Designing an antibody against a Hydrogenophaga Mop domain-containing protein

A glutamate on a strand of the target sat at the heart of this site, offering an antibody both a charged side chain and a stretch of backbone. The target was a Mop domain-containing protein from an unclassified Hydrogenophaga, possibly a single domain of it. All structures and binding outcomes here were computed, and none was measured.

Target sequence: MVWVQLRTPGGASLTASVTRESADLLGLAPGLEVLALCKATAVTVLSAARVATAVKGDAAAQRCSLEGRVERVAKGADRDEVVLALEVGGHWVGFAPHPSTARVGSRAVATMPYAAFVVGLVG

Starting antibody Fv: VH: EVQLVESGGGLVQPGRSLTLSCGASGFTFSDKAMHWVRQAPGKGLEWVSGINDDGSDTGYADSVKGRFIISRDNAKNSLYLHMRSLTAEDTALYYCAKKEGFLISFFSAVDYWGQGTLVTVSS VL: QSVLTQPPSVSAAPGQKVAISCSGSTSNIGSRHVSWYQQFPGTAPKLLLYDNFNRPSGIPDRFSGSKSGTSATLGITGLQTGDEAVYFCSTWDDSLDVGLFGGGTKLTVL

The predicted pose of the binder on its target:
């Protein structure tokens, strides 16, 4: 596995885990413009009040984290779908597990494993 | 345009107390985590304390834990460091520093620093 | 001693390149993003790099950063006499629950 460090147009830093074969086939190199896709179901949204405990005890070693504010919440059966307005700009979608305190305007962190990204070429 | 102005430093005797202040302008203070970082004369930088955007989470270096209290007043755009039981090892230039984002534990982008206020603890 | 270990000093001639190392552990560099600060005598530190390799606006691309395992590296190419400063690495430590700075590296351009 190869770790690819990415910067979004908004300035967020992300890391994707890809296979060596994929990196070779795509010609991944510094400065290359790419698309990075992440399924919303792989993104966990945690409230700011809970993040210090969860990140310390969970998978801090190989996860990305993005700070934001809750912009929309759609209630679900076992998880709520949450749209974050990111601190660095742009929007990110993930799921807050129940019990959830995610409310519009509250601070939250979206976290996802490096392996949740699929990297592809632009255009 | 971002300005951080520390004040409240001075000469104090060991065992005394002192409160440092930092006035902030040029950004939305209530959205950002803030930190105190100190530098003893001729020495390196030492992280002292941090506070998240609304003051609900704080952190302290072991060397100051139990003696120093960080606080903020978002209505006054002000950060404080209440220092008790001062020793000669607390002699340093104390910087107020702004982090991009609202959490203290994502300590990777302290993007603005004040000029510092000098605390000298001596008999 | 600092939890993050940097060489006390490095030197090279103008136009050359240097690398400044920062060694930590799995609880800090191994799990968290690294930032680098430049400090000239008598001034406050200035953010040089954040999130391992990102340059803030106004930092020229001859400053670069990388991270491998529990170590981070600041690279400076095309050295200028104006690059003489002390360089600090910084990150968060998840085990100690604190912010960390390295001991600093004094760069001399001769």
């Amino acid at each position: 596995m190869v770790w690819v460090q990415l910067r979004t147009p908004g300035g967020a830093s992300l890391t994707a885990s890809v296979t060596r074969e994929s990196a070779d086939l795509l010609g991944l190199a510094p400065g290359l413009e790419v698309l990075a896709l992440c399924k919303a179901t792989a993104v966990t949204v945690l409230s700011a009040a809970r993040v210090a405990t969860a990140v310390k005890g969970d998978a801090a070693a190989q996860r990305c984290s993005l700070e934001g504010r809750v912009e929309r919440v759609a209630k679900g059966a076992d998880r709520d779908e949450v749209v974050l307005a990111l601190e660095v700009g742009g929007h990110w979608v993930g799921f807050a597990p129940h019990p959830s305190t995610a409310r519009v305007g509250s601070r939250a962190v979206a976290t996802m494993p490096y392996a949740a990204f699929v990297v592809g070429l632009v255009g | 345009e971002v300005q951080l102005v520390e004040s409240g430093g001075g000469l104090v005797q060991p065992g005394r107390s002192l409160t440092l202040s930092c006035g902030a302008s040029g950004f939305t203070f209530s959205d950002k985590a803030m930190h105190w970082v100190r530098q003893a004369p001729g020495k390196g930088l030492e992280w002292v304390s941090g506070i998240n955007d609304d003051g609900s989470d704080t952190g302290y270096a072991d060397s100051v834990k139990g003696r120093f209290i960080i606080s903020r007043d978002n209505a006054k755009n002000s950060l404080y460091l209440h220092m008790r039981s001062l020793t000669a090892e607390d002699t340093a230039l104390y910087y107020c520093a702004k982090k991009e984002g609202f959490l203290i534990s994502f300590f990777s982008a302290v993007d603005y620093w004040g000029q510092g206020t000098l605390v000298t603890v001596s008999s | 001693q600092s939890v993050l270990t940097q060489p006390p000093s490095v030197s090279a001639a103008p136009g050359q390149k240097v690398a400044i190392s920062c060694s930590g552990s799995t609880s800090n560099i191994g799990s968290r993003h690294v930032s680098w600060y430049q400090q000239f005598p008598g001034t406050a530190p200035k953010l040089l790099l954040y999130d391992n390799f990102n340059r803030p606006s106004g930092i020229p691309d001859r400053f670069s950063g990388s991270k491998s395992g529990t170590s981070a590296t600041l690279g400076i190419t095309g050295l200028q006499t104006g690059d003489e400063a002390v360089y600090f690495c910084s990150t968060w430590d998840d085990s100690l629950d604190v912010g960390l700075f390295g001991g600093g590296t004094k760069l001399t351009v001769l």

Numbering is sequential along each chain. That glutamate, Glu67, formed a salt bridge with heavy-chain Lys99 and hydrogen bonds with the backbone of heavy-chain Phe102 and Leu103, all in the CDR-H3 loop. The light chain reached target Gln5, Arg7, Ser13 and Lys56. Each design was built on and compared with the baseline, the best design so far.

Heavy-chain p.Phe102Asp with light-chain p.Phe53Asn was strongly disfavored by the calculation, and no reliable complex emerged. The heavy-chain ring had rested against target Glu67, Gly68, Arg107 and Ala108, and the light-chain ring against Gln5. Both replacements gave up aromatic surface, and the aspartate probably put a negative charge beside Glu67. Neither was kept.

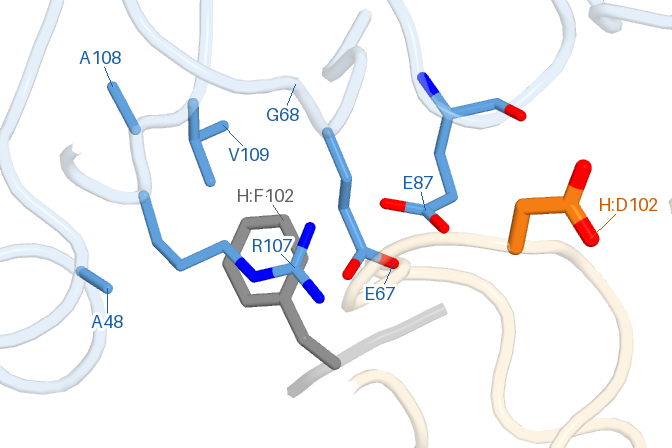
Heavy-chain p.Phe102Asp is overlaid on the baseline pose near target Glu67 and Arg107, with the old side chain gray, the new one orange and target residues blue. These views use one predicted model apiece and draw its polar contacts as dashes; only those that persist from model to model count as bonds in the text.

Heavy-chain p.Phe106Tyr and light-chain p.Asp97Arg sent computed binding sharply down, leaving the pose uncertain. Phe106 had lain against target Ser65, Glu67 and Val109, where an added hydroxyl may have lacked room. Asp97 had paired with target Lys56, which an arginine would be expected to repel. Either could have been responsible, and the baseline stood.

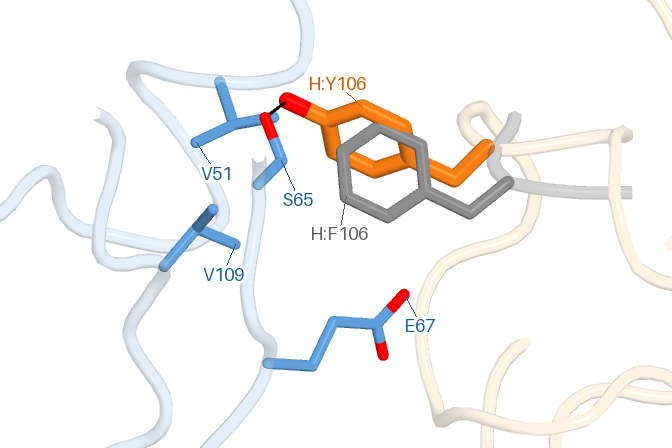
Heavy-chain p.Phe106Tyr is shown with target Ser65, Glu67 and Val109.

With heavy-chain p.Ser30Arg and p.Phe106Ser, computed binding hardly moved. Position 30 made no lasting contact before or after. Ser106 traded the ring's packing for a hydrogen bond to target Glu67, while heavy-chain Asp31 engaged Arg69 more fully and light-chain Tyr50 lost its bond to Arg7. The ring therefore appeared replaceable, but the baseline was unchanged.

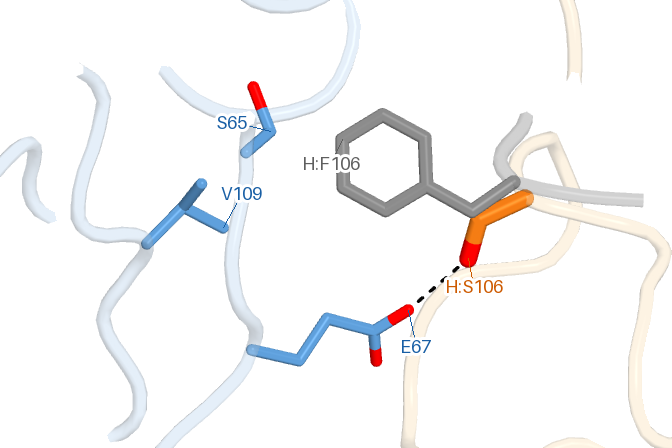
Heavy-chain p.Phe106Ser is shown with target Ser65, Glu67 and Val109.

The calculation disfavored heavy-chain p.Glu100Arg combined with p.Ile104Leu. Glu100 had sat near the like charge of target Glu87, so reversing it looked chemically sensible, and Ile104 had no stable contact to lose. Yet the complex could not be placed with confidence. The contacts did not explain this, and the pair was dropped.

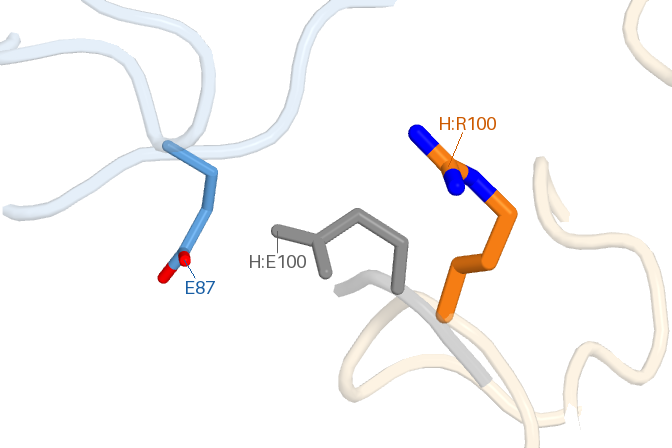
Heavy-chain p.Glu100Arg is shown with target Glu87.

For heavy-chain p.Gly101Ser with light-chain p.Tyr50Ala, computed binding fell steeply and no dependable pose remained. Gly101 had only grazed target Glu67 and Glu87, but glycine permits backbone shapes that other residues resist. Alanine also could not supply the hydrogen bond from framework residue Tyr50 to target Arg7. Both mutations were discarded.

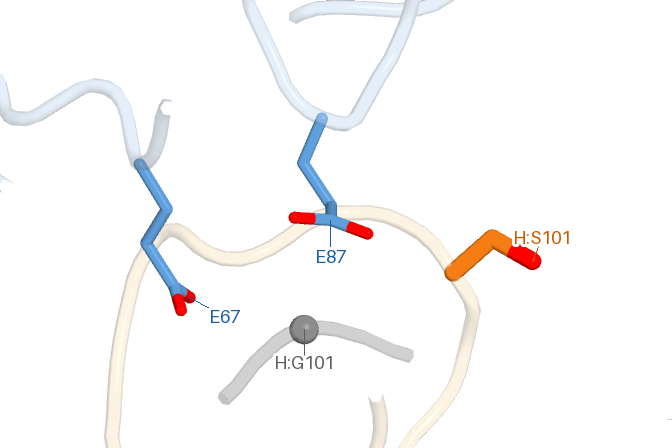
Heavy-chain p.Gly101Ser is overlaid on the baseline pose beside target Glu67 and Glu87.

Heavy-chain p.Leu103Thr together with light-chain p.Asp97Trp lowered computed binding, and the pose was again unresolved. Leu103 had nestled against target Val51 and Glu67, a space that shorter, more polar threonine might fill poorly. Tryptophan replaced the salt-bridge partner of target Lys56 with a bulky neutral ring. The baseline stayed.

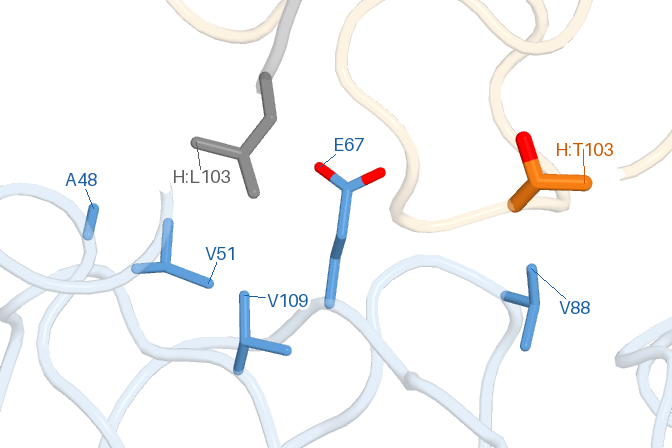
Heavy-chain p.Leu103Thr is overlaid on the baseline pose among target Ala48, Val51, Glu67 and Val109.

Heavy-chain p.Lys99Arg and p.Ser105Tyr were favored by the calculation and entered the baseline. Arg99 preserved the salt bridge to target Glu67. Where Ser105 had made no consistent contact, tyrosine covered Ala52, Val55 and Lys56, along a largely nonpolar helix and the loop after it. Light-chain Arg32 also gained a hydrogen bond to the Val55 backbone, although some contacts with Val109, Arg7 and Ser13 lapsed. The added packing plausibly helped, but neither mutation was tested alone.

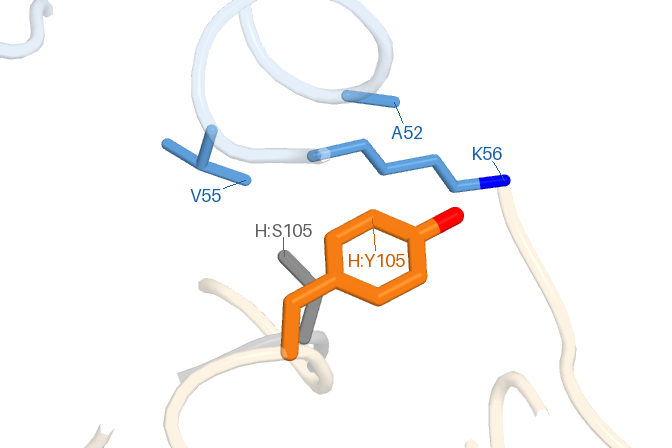
Heavy-chain p.Ser105Tyr is shown with target Ala52, Val55 and Lys56.

Light-chain p.Arg32Leu and p.Asn54Leu drove computed binding far down, with no trustworthy pose. Arg32 had bonded to the target's Val55 backbone and paired with Asp58, while Asn54 had hydrogen-bonded to Arg7 and the Gly11 backbone. Leucine side chains can do none of this, which probably explained the drop. Neither was retained.

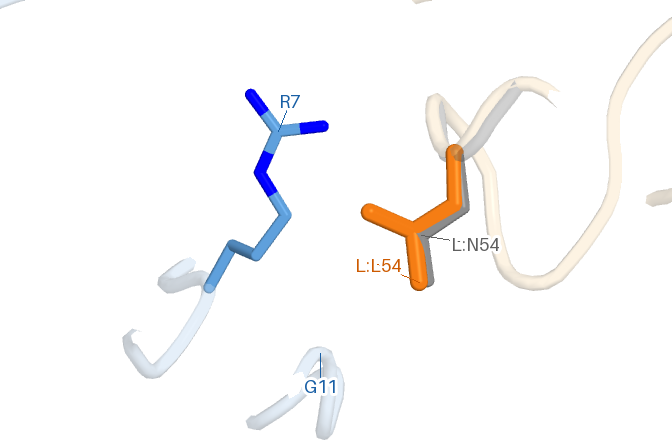
Light-chain p.Asn54Leu is overlaid on the baseline pose near target Arg7 and Gly11.

Light-chain p.Asn54Tyr paired with p.Asp94Ser was disfavored by the calculation. Tyr54 bonded to the target's Arg7 backbone and leaned on Arg7 and Ser13, but the bond to Gly11 disappeared. Position 94 only skimmed the loop around target Gly57 in either form. Even with light-chain Asp51 gaining a hold on Ser13, the baseline prevailed, hinting that compact asparagine suited this polar spot better.

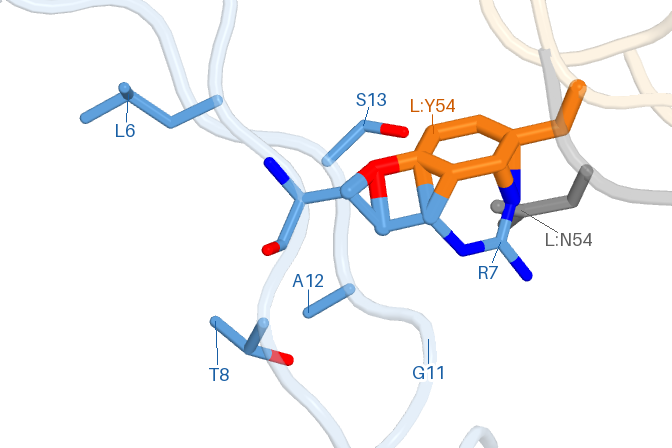
Light-chain p.Asn54Tyr is shown with target Arg7, Gly11 and Ser13.

Heavy-chain p.Asp31Tyr and light-chain p.Asp97Ile left computed binding about level and were not adopted. Tyr31 lay against target Arg69 in place of a salt bridge, Ile97 let go of Lys56, and light-chain Asn54 gained a hydrogen bond to Ser13. Neither salt bridge seemed essential, so losing the one to Lys56 probably did not alone explain the earlier arginine and tryptophan results.

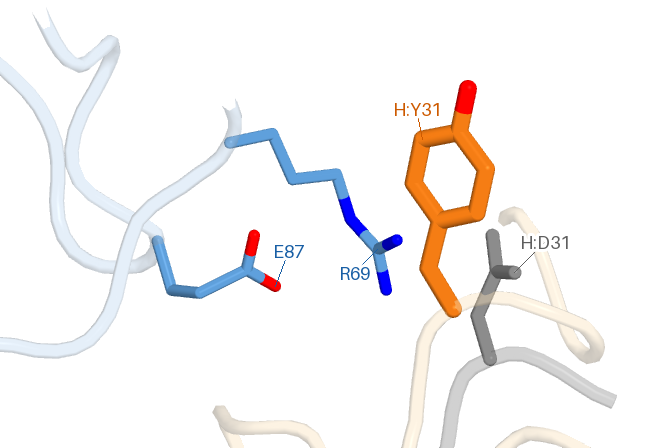
Heavy-chain p.Asp31Tyr is shown with target Arg69 and Glu87.

Computed binding dropped a long way with heavy-chain p.Gly101Asn and light-chain p.Asn52Leu, and the baseline held. No convincing pose was found, although Gly101 had merely brushed target Glu67 and Glu87, and Asn52 had scarcely reached Ser13. Both replacements of Gly101 had now fared badly, suggesting that loop shape mattered, though each came with a second mutation.

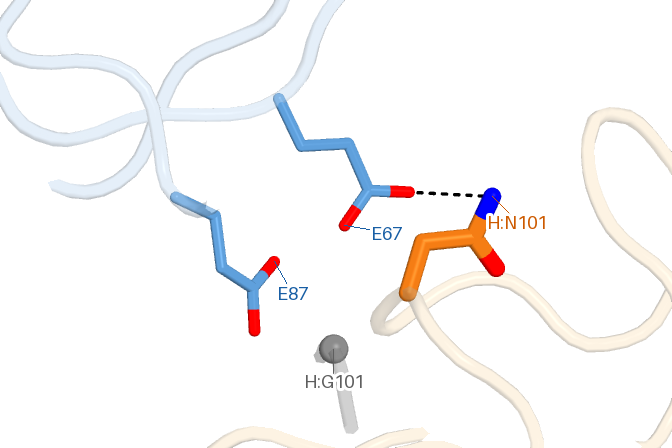
Heavy-chain p.Gly101Asn is shown with target Glu67 and Glu87.

Heavy-chain p.Asp53Tyr with light-chain p.His33Leu raised computed binding greatly and became the baseline. Tyr53, in CDR-H2, gave up a salt bridge to target Arg107 but stayed against it and also reached Ala48. An aromatic ring can lie along an arginine while covering nonpolar surface nearby. Light-chain position 33 remained in faint contact with Ser13. In the heavy chain, Asp31 took over from Asp53 and Asp54 in pairing with Arg107, Asp57 paired with Lys56, and Phe106 regained Val109. The gain may have reflected this wider rearrangement.

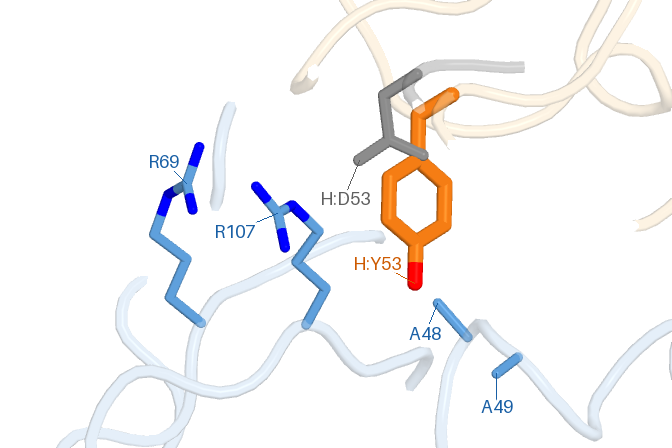
Heavy-chain p.Asp53Tyr is shown with target Ala48, Arg69 and Arg107.

The calculation heavily disfavored heavy-chain p.Tyr53Arg with light-chain p.Ser31Thr, and the pose became unreliable. Arginine removed the ring from target Ala48 and Arg107 and probably set one positive charge against another. That seemed a likelier cause than the modest change at Ser31, which had only just reached target Tyr114. Both mutations were set aside.

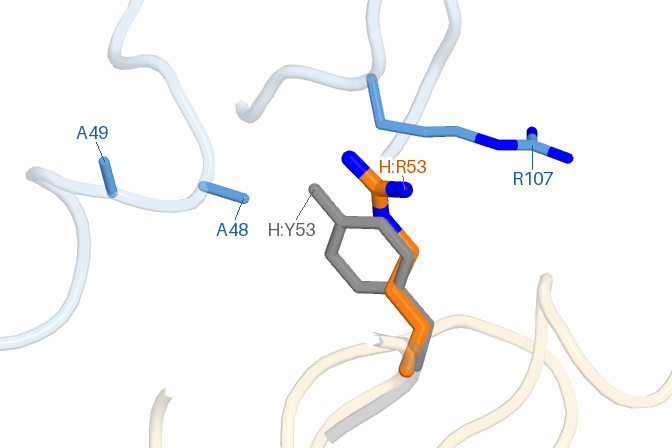
Heavy-chain p.Tyr53Arg is shown with target Ala48, Ala49 and Arg107.

Heavy-chain p.Ala109Arg and light-chain p.Asp94Val moved computed binding up and were carried forward. Arg109 brushed target Val88, where alanine had made no regular contact. Asp94 had bonded to the target's Gly57 backbone; Val94 did so through its own backbone and added nonpolar contact with Ala60. Light-chain Gly30 gained a hydrogen bond to Tyr114, and heavy-chain Glu100 no longer sat close to Glu87. Either mutation could have contributed.

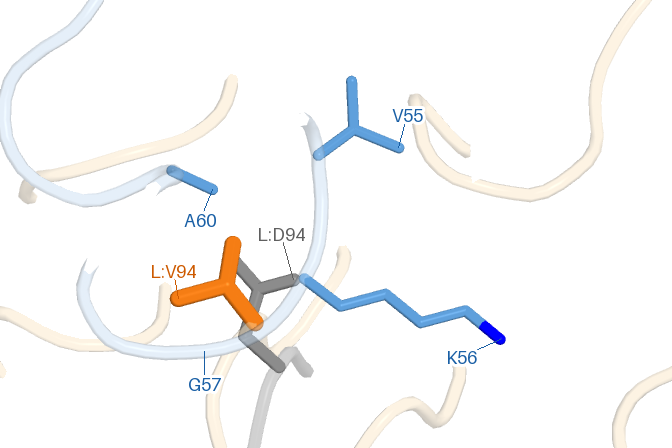
Light-chain p.Asp94Val is shown with target Lys56, Gly57 and Ala60.

This was the best design overall, strongly favored over the start by the calculation and with a confidently predicted interface. It carried heavy-chain p.Asp53Tyr, p.Lys99Arg, p.Ser105Tyr and p.Ala109Arg, and light-chain p.His33Leu and p.Asp94Val.

Final antibody Fv: VH: EVQLVESGGGLVQPGRSLTLSCGASGFTFSDKAMHWVRQAPGKGLEWVSGINYDGSDTGYADSVKGRFIISRDNAKNSLYLHMRSLTAEDTALYYCAKREGFLIYFFSRVDYWGQGTLVTVSS VL: QSVLTQPPSVSAAPGQKVAISCSGSTSNIGSRLVSWYQQFPGTAPKLLLYDNFNRPSGIPDRFSGSKSGTSATLGITGLQTGDEAVYFCSTWDVSLDVGLFGGGTKLTVL

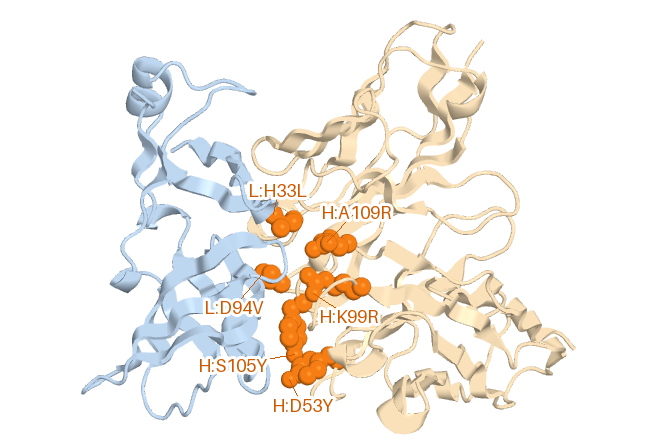
The final complex is shown with the target pale blue, the antibody pale orange and side chains that differ from the start as orange spheres.

Because mutations came in pairs, the lessons for single positions remained inferences. Around target Glu67, the predictions favored a positive side chain at heavy-chain position 99, followed by Gly101, aromatic Phe102 and nonpolar Leu103, while position 106 tolerated serine. They favored heavy-chain tyrosines at 105 against the target helix and at 53 against Arg107. In the light chain, they favored nonpolar Val94 near target Ala60, and polar Arg32 and Asn54 to meet the target's backbone.

The predictions argued against like charges facing target Glu67, Lys56 or Arg107, side chains at heavy-chain position 101, and leucines in place of those light-chain hydrogen-bond partners. Overall, they favored keeping the polar anchors while covering more of the neighboring nonpolar surface.